The starting design is a 125-residue nanobody that sits against helices and neighbouring loops of the damage-inducible protein DinB, from the Bacteroidota/Chlorobiota group. All structures and effects described here are computed predictions, not measurements.

Target sequence: MPTDPSRLIDLFDYTGWANDLILDAMEALEDGTEPAGEALRLMSHVARAQEIWLGRVQGTEAARQPIWPVFSREECRVRAGASLQAWRTHLASCTTEALDEPIAYRNSKGVAFTSTLGEIALHVVNHGTHHRAQVSRILRIAGHPPPATDYIFYRRRPGGG

Starting nanobody: QVQLQESGGGTVQPGGSLKLSCSAAPEIINYIYFMGWFRQAPGQEREFVAGIKIYSGKTYYADSVKGRFTISRDNAMNAVYLQMNSVKAEDTAVYYCAAILYQRGRRYSTTPDYWGQGTQVTVSS

Residues are numbered sequentially along each chain, not by an antibody scheme. The binder's CDR1 loop meets target Trp17, Asp24 and residues between Ala148 and Pro158. CDR2 lies against target Ala25, Glu27 and Pro147, while CDR3 runs along the target helix bearing Asp13, Asp20, Leu21 and Asp24. Binder Met77, in the framework, touches target Pro145. Every mutation is made in the binder, on the best design so far, called the reference.

In CDR1, Asn30 touches target Ala148 and Tyr33 rests on target Asp24. How does p.Asn30Leu with p.Tyr33Arg look for binding?

Prediction: Very promising; modelled binding improves greatly, and this variant becomes the reference. Leu30 reaches target Phe153 as well as Ala148. Arg33 and binder Lys53 both form salt bridges with target Asp24, despite the nearby positive charge of target Arg77. Added nonpolar contact and charge pairing probably help, though their shares cannot be separated.

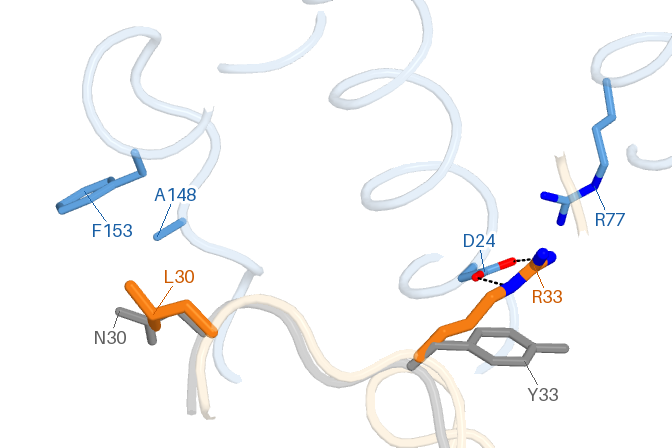
The p.Asn30Leu and p.Tyr33Arg sites, with old side chains gray, new ones orange, and target Asp24, Arg77, Ala148 and Phe153 blue. Only one of the repeated predictions is pictured each time, with dashes for its possible hydrogen bonds; a bond that most other predictions lack is treated as absent in the text.

Tyr31 in CDR1 lies against target Trp17, Phe153, Arg157 and Pro158 and hydrogen-bonds to the Phe153 backbone. Arg104 in CDR3 contacts target Asp13, Tyr154 and Arg157. Would p.Tyr31Ile with p.Arg104Asp be worth keeping?

Prediction: No, computed binding declines sharply. Ile31 retains only target Trp17 and Arg157, while Asp104 touches Tyr154 but brings a negative charge close to Asp13. Either the lost ring or the repulsion could be responsible.

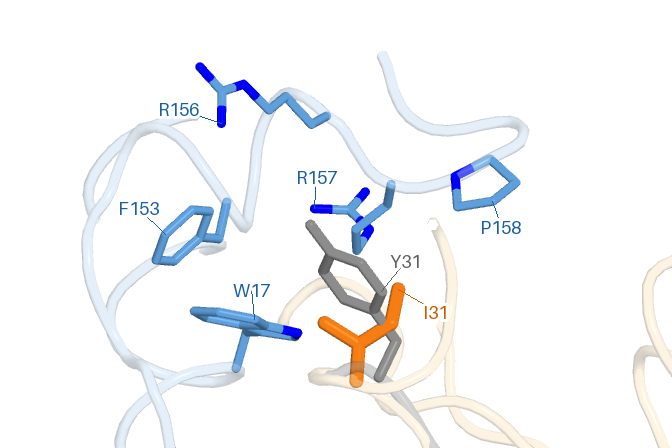
The p.Tyr31Ile site with target Trp17, Phe153, Arg157 and Pro158.

Binder Leu30 sits against target Ala148 and Phe153. After p.Leu30Ser, does binding go down?

Prediction: Yes, it is expected to go down. Ser30 loses both partners and only grazes target Leu21. A small polar side chain seems a poor match for this nonpolar patch, which suggests that leucine contributes in its own right.

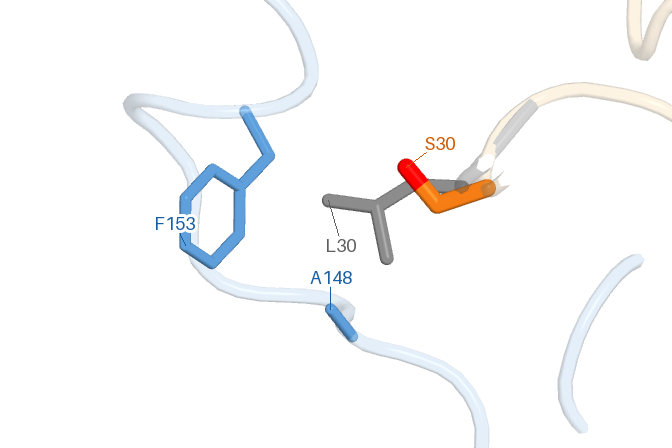
The p.Leu30Ser site beside target Ala148 and Phe153.

Tyr102 in CDR3 covers target Asp20, Leu21 and Asp24, hydrogen-bonding to the last. Does the p.Tyr102Met variant bind less well than the reference?

Prediction: Yes, far less well in the model. Met102 contacts target Trp17, Asp20 and Leu21, and its backbone hydrogen-bonds to Trp17, but it misses Asp24. Some CDR1 contacts also slip. A flexible chain apparently cannot replace the ring and its hydroxyl.

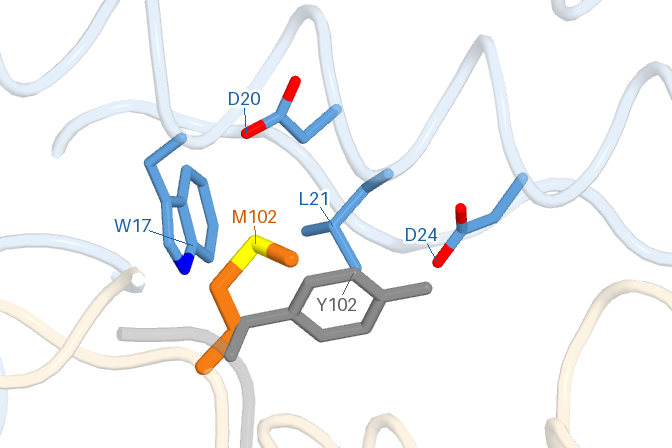
The p.Tyr102Met site with target Trp17, Asp20, Leu21 and Asp24.

Tyr55 in CDR2 touches target Ala25 and Pro147, and binder Tyr102 has its hydrogen bond to target Asp24. Does p.Tyr55Ile with p.Tyr102Asp leave binding better or worse?

Prediction: Worse, as computed. Ile55 adds target Leu21 and Asp24, while Asp102 turns to a hydrogen bond with Trp17 and a salt bridge with Arg157. The nanobody shifts, and its Arg33 loses the bridge to target Asp24. The new contacts may not repay what this movement costs.

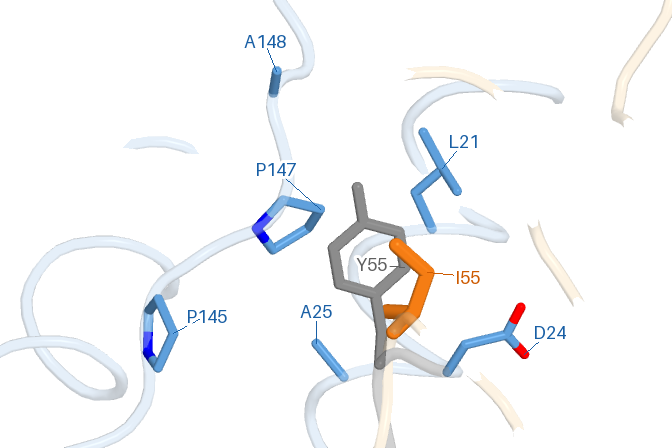
The p.Tyr55Ile site with target Leu21, Asp24, Ala25 and Pro147.

With binder Tyr102 lying across target Asp20, Leu21 and Asp24, how does p.Tyr102His look for binding?

Prediction: Poor; modelled binding deteriorates greatly. His102 hydrogen-bonds with target Trp17 and still touches Asp20 and Leu21, but, like methionine, it loses Asp24. An aromatic ring alone seems insufficient, and tyrosine's longer reach to that carboxylate probably matters.

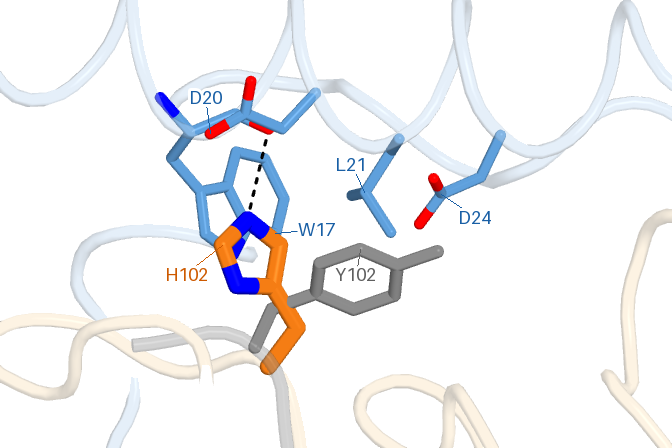
The p.Tyr102His site with target Trp17, Asp20, Leu21 and Asp24.

Binder Leu30 contacts target Ala148 and Phe153, whereas Tyr114 in CDR3 only brushes target Pro158. If p.Leu30Val and p.Tyr114Asp were adopted, would they be worth keeping?

Prediction: No, expected binding falls steeply. Val30 keeps target Ala148 but not Phe153, Asp114 makes no lasting contact, and binder Lys53 loses its salt bridge to target Asp24. Valine may be too short, although the new aspartate could share the blame.

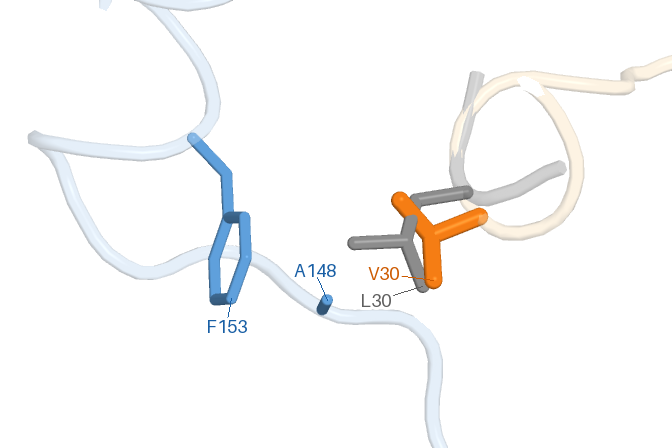
The p.Leu30Val site beside target Ala148 and Phe153.

Binder Tyr31 nestles among target Trp17, Phe153, Arg157 and Pro158. After p.Tyr31Ile alone, does binding go down?

Prediction: Yes, computed binding drops a long way. Ile31 again gives up target Phe153, Pro158 and the backbone hydrogen bond. This mutation is therefore damaging even without p.Arg104Asp, probably because isoleucine offers neither a broad ring nor a hydroxyl.

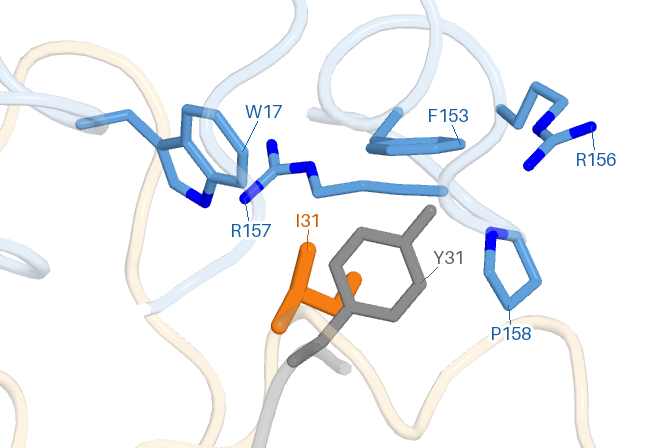
The p.Tyr31Ile site among target Trp17, Phe153, Arg156, Arg157 and Pro158.

Binder Arg33 forms a salt bridge with target Asp24, close to target Arg77. Does the p.Arg33Glu variant bind less well than the reference?

Prediction: Yes, it is modelled to bind much less well. Glu33 puts a negative charge beside target Asp24, and binder Ser56 loses a hydrogen bond to target Glu27. Complementing the acidic helix appears to matter more than avoiding a like charge near Arg77.

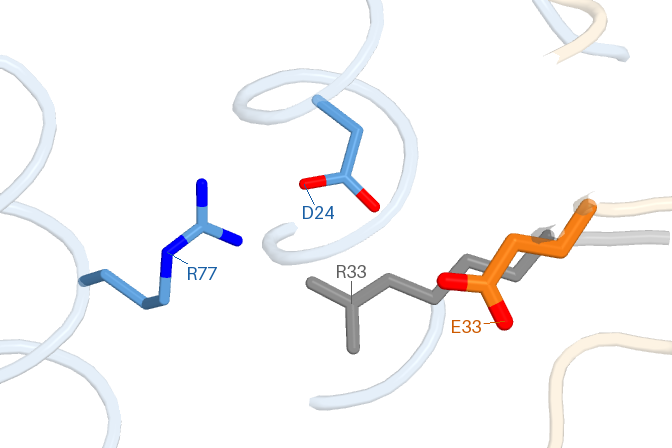
The p.Arg33Glu site with target Asp24 and Arg77.

Binder Tyr31 hydrogen-bonds to the backbone of target Phe153, and Ser56 in CDR2 to target Glu27. Does p.Tyr31Glu with p.Ser56Asn leave binding better or worse?

Prediction: Far worse in the model. The nanobody cannot be placed reliably, so no new contacts can be read. Losing Tyr31 is a plausible cause, given the isoleucine result, but an effect of Asn56 cannot be excluded.

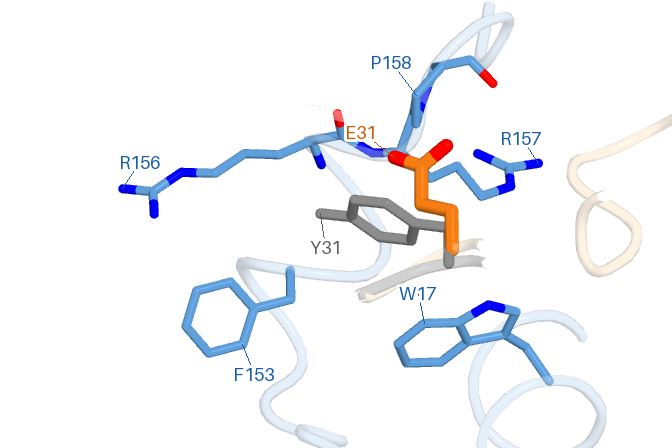
The p.Tyr31Glu site, with the variant laid onto the reference pose, near target Trp17, Phe153, Arg157 and Pro158.

In the reference, Arg106 of CDR3 makes only glancing contact with target Asp20. How does p.Arg106Ala look for binding?

Prediction: Promising; computed binding improves, and this variant becomes the reference. Ala106 settles against target Gly16, binder Gly105 gains a backbone-to-backbone hydrogen bond with target Asp13, and binder Arg33 adds a salt bridge to target Asp20. Removing a bulky, little-used side chain probably lets the loop fit the helix more closely.

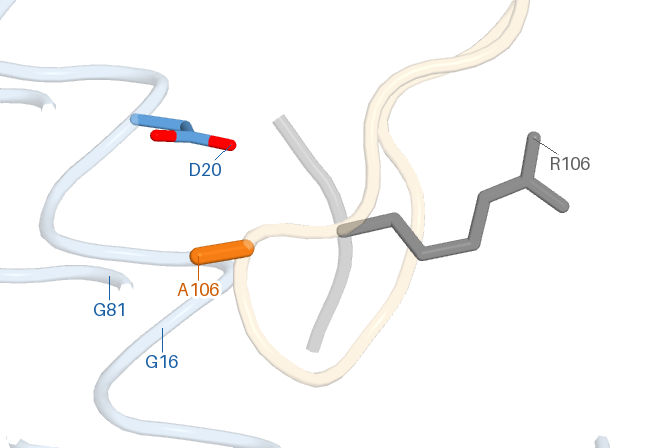
The p.Arg106Ala site, with the earlier binder laid onto the variant's pose, near target Gly16, Asp20 and Gly81.

Ile28 in CDR1 touches target Pro158. Binder Arg104 now contacts target Asp13 and Tyr154 and hydrogen-bonds to the Gly161 backbone. Would p.Ile28Ser with p.Arg104His be worth keeping?

Prediction: No, binding is expected to decline. His104 keeps target Asp13 and Tyr154, but Ser28 has no stable partner, and binder Leu30 loses target Ala148. Weaker nonpolar contact from CDR1 is a possible cause, though neither mutation is tested alone.

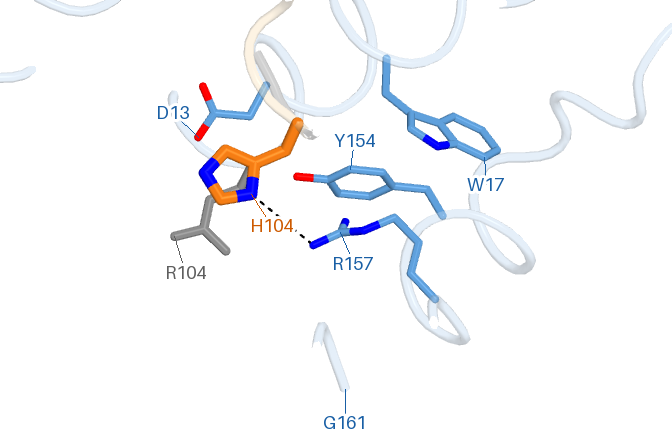
The p.Arg104His site with target Asp13, Tyr154, Arg157 and Gly161.

Binder Arg104 reaches target Asp13, Tyr154 and Gly161 while lying near the like-charged Arg157. After p.Arg104Pro, does binding go down?

Prediction: No, modelled binding goes up instead, making this variant the reference. Pro104 touches only target Tyr154, so added contacts do not explain the gain. Proline may steady the loop in a suitable shape while removing repulsion from target Arg157.

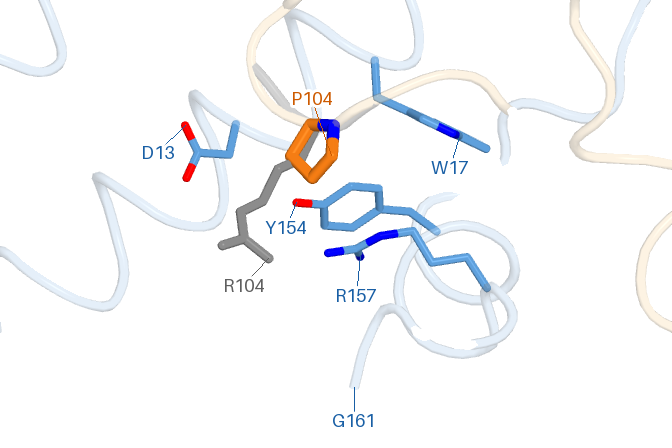
The p.Arg104Pro site with target Asp13, Tyr154, Arg157 and Gly161.

Binder Ser56 rests against target Glu27. Does the p.Ser56Arg variant bind less well than the reference?

Prediction: Yes, less well, as computed. Arg56 still touches target Glu27 and hydrogen-bonds to its backbone, but forms no salt bridge. Binder Leu30, Tyr55 and Lys58 lose their packing against target Phe153, Leu21 and Glu27, respectively. The larger side chain seems to disturb the wider fit.

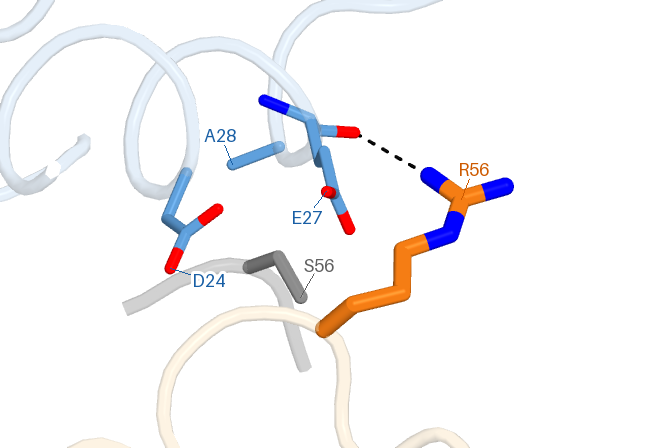
The p.Ser56Arg site with target Asp24, Glu27 and Ala28.

Binder Ser56 meets target Glu27, and binder Tyr102 meets target Asp20, Leu21 and Asp24. Does p.Ser56Arg with p.Tyr102Asn leave binding better or worse?

Prediction: Much worse in the model, with no dependable placement from which to read contacts. Arg56 is already unfavorable alone, and the further loss probably reflects the removal of Tyr102, in keeping with the other variants at that position.

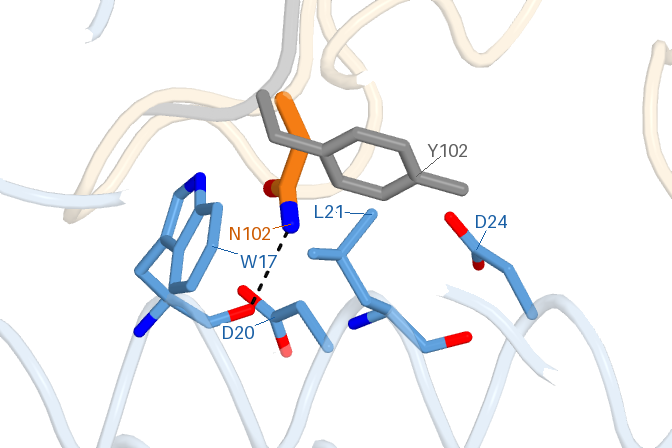
The p.Tyr102Asn site with target Trp17, Asp20, Leu21 and Asp24.

Binder Ile28 leans on target Pro158. How does p.Ile28Leu look for binding?

Prediction: Unremarkable, with expected binding about unchanged, so the reference keeps Ile28. Leu28 makes the same contact, suggesting that either similarly sized nonpolar side chain suits the proline ring.

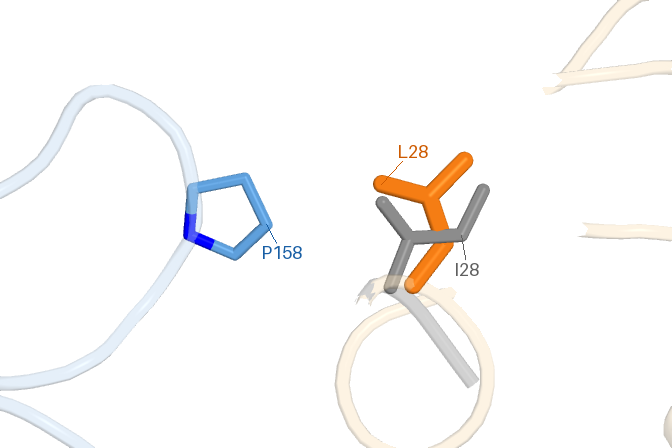
The p.Ile28Leu site beside target Pro158.

In CDR3, Pro104 touches target Tyr154, and Gly105 shares a backbone hydrogen bond with target Asp13. If p.Pro104Val and p.Gly105Lys were adopted, would they be worth keeping?

Prediction: No, computed binding declines. Val104 contacts target Asp13 and Tyr154, but Lys105 loses the hydrogen bond and merely skims Asp20. Binder Ala106 leaves target Gly16, and binder Arg33 loses its bridge to Asp20. Proline and glycine together may support a loop shape that their replacements do not.

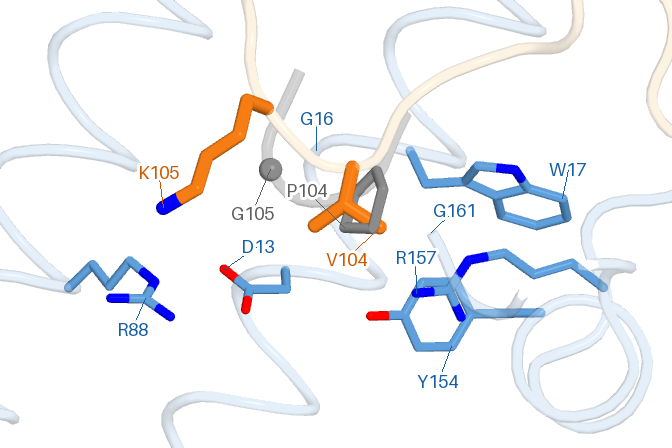
The p.Pro104Val and p.Gly105Lys sites with target Asp13, Gly16, Trp17 and Tyr154.

The best design overall carries p.Asn30Leu, p.Tyr33Arg, p.Arg104Pro and p.Arg106Ala. It is predicted to bind far better than the starting nanobody, and its interface is modelled with confidence.

Final sequence: QVQLQESGGGTVQPGGSLKLSCSAAPEIILYIRFMGWFRQAPGQEREFVAGIKIYSGKTYYADSVKGRFTISRDNAMNAVYLQMNSVKAEDTAVYYCAAILYQPGARYSTTPDYWGQGTQVTVSS

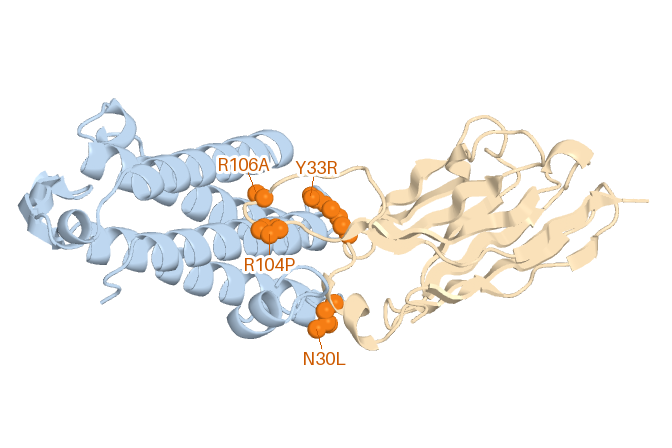
The whole final complex, with the target pale blue, the binder pale orange and the side chains that differ from the start as orange spheres.

Against this target, the predictions favor tyrosine at binder positions 31 and 102, where it combines broad contact with a hydrogen bond, to the target's Phe153 backbone and to its Asp24, respectively. They also favor nonpolar side chains in CDR1: leucine at 30 to span target Ala148 and Phe153, and isoleucine or leucine at 28 against target Pro158. The acidic helix face formed by target Asp20, Asp24 and Glu27 suits well-placed positive charges, supplied by binder Arg33, Lys53 and Lys58, although the lysines are never varied. In CDR3, the compact run of Pro104, Gly105 and Ala106 is preferred beside target Tyr154, Asp13 and Gly16.

The predictions argue against replacing either of those tyrosines, shrinking binder position 30, placing an acid at 33, or keeping long arginines at 104 and 106. They also disfavor arginine at 56, a reminder that a positive charge near an acidic target residue is likely to help only if the side chain fits.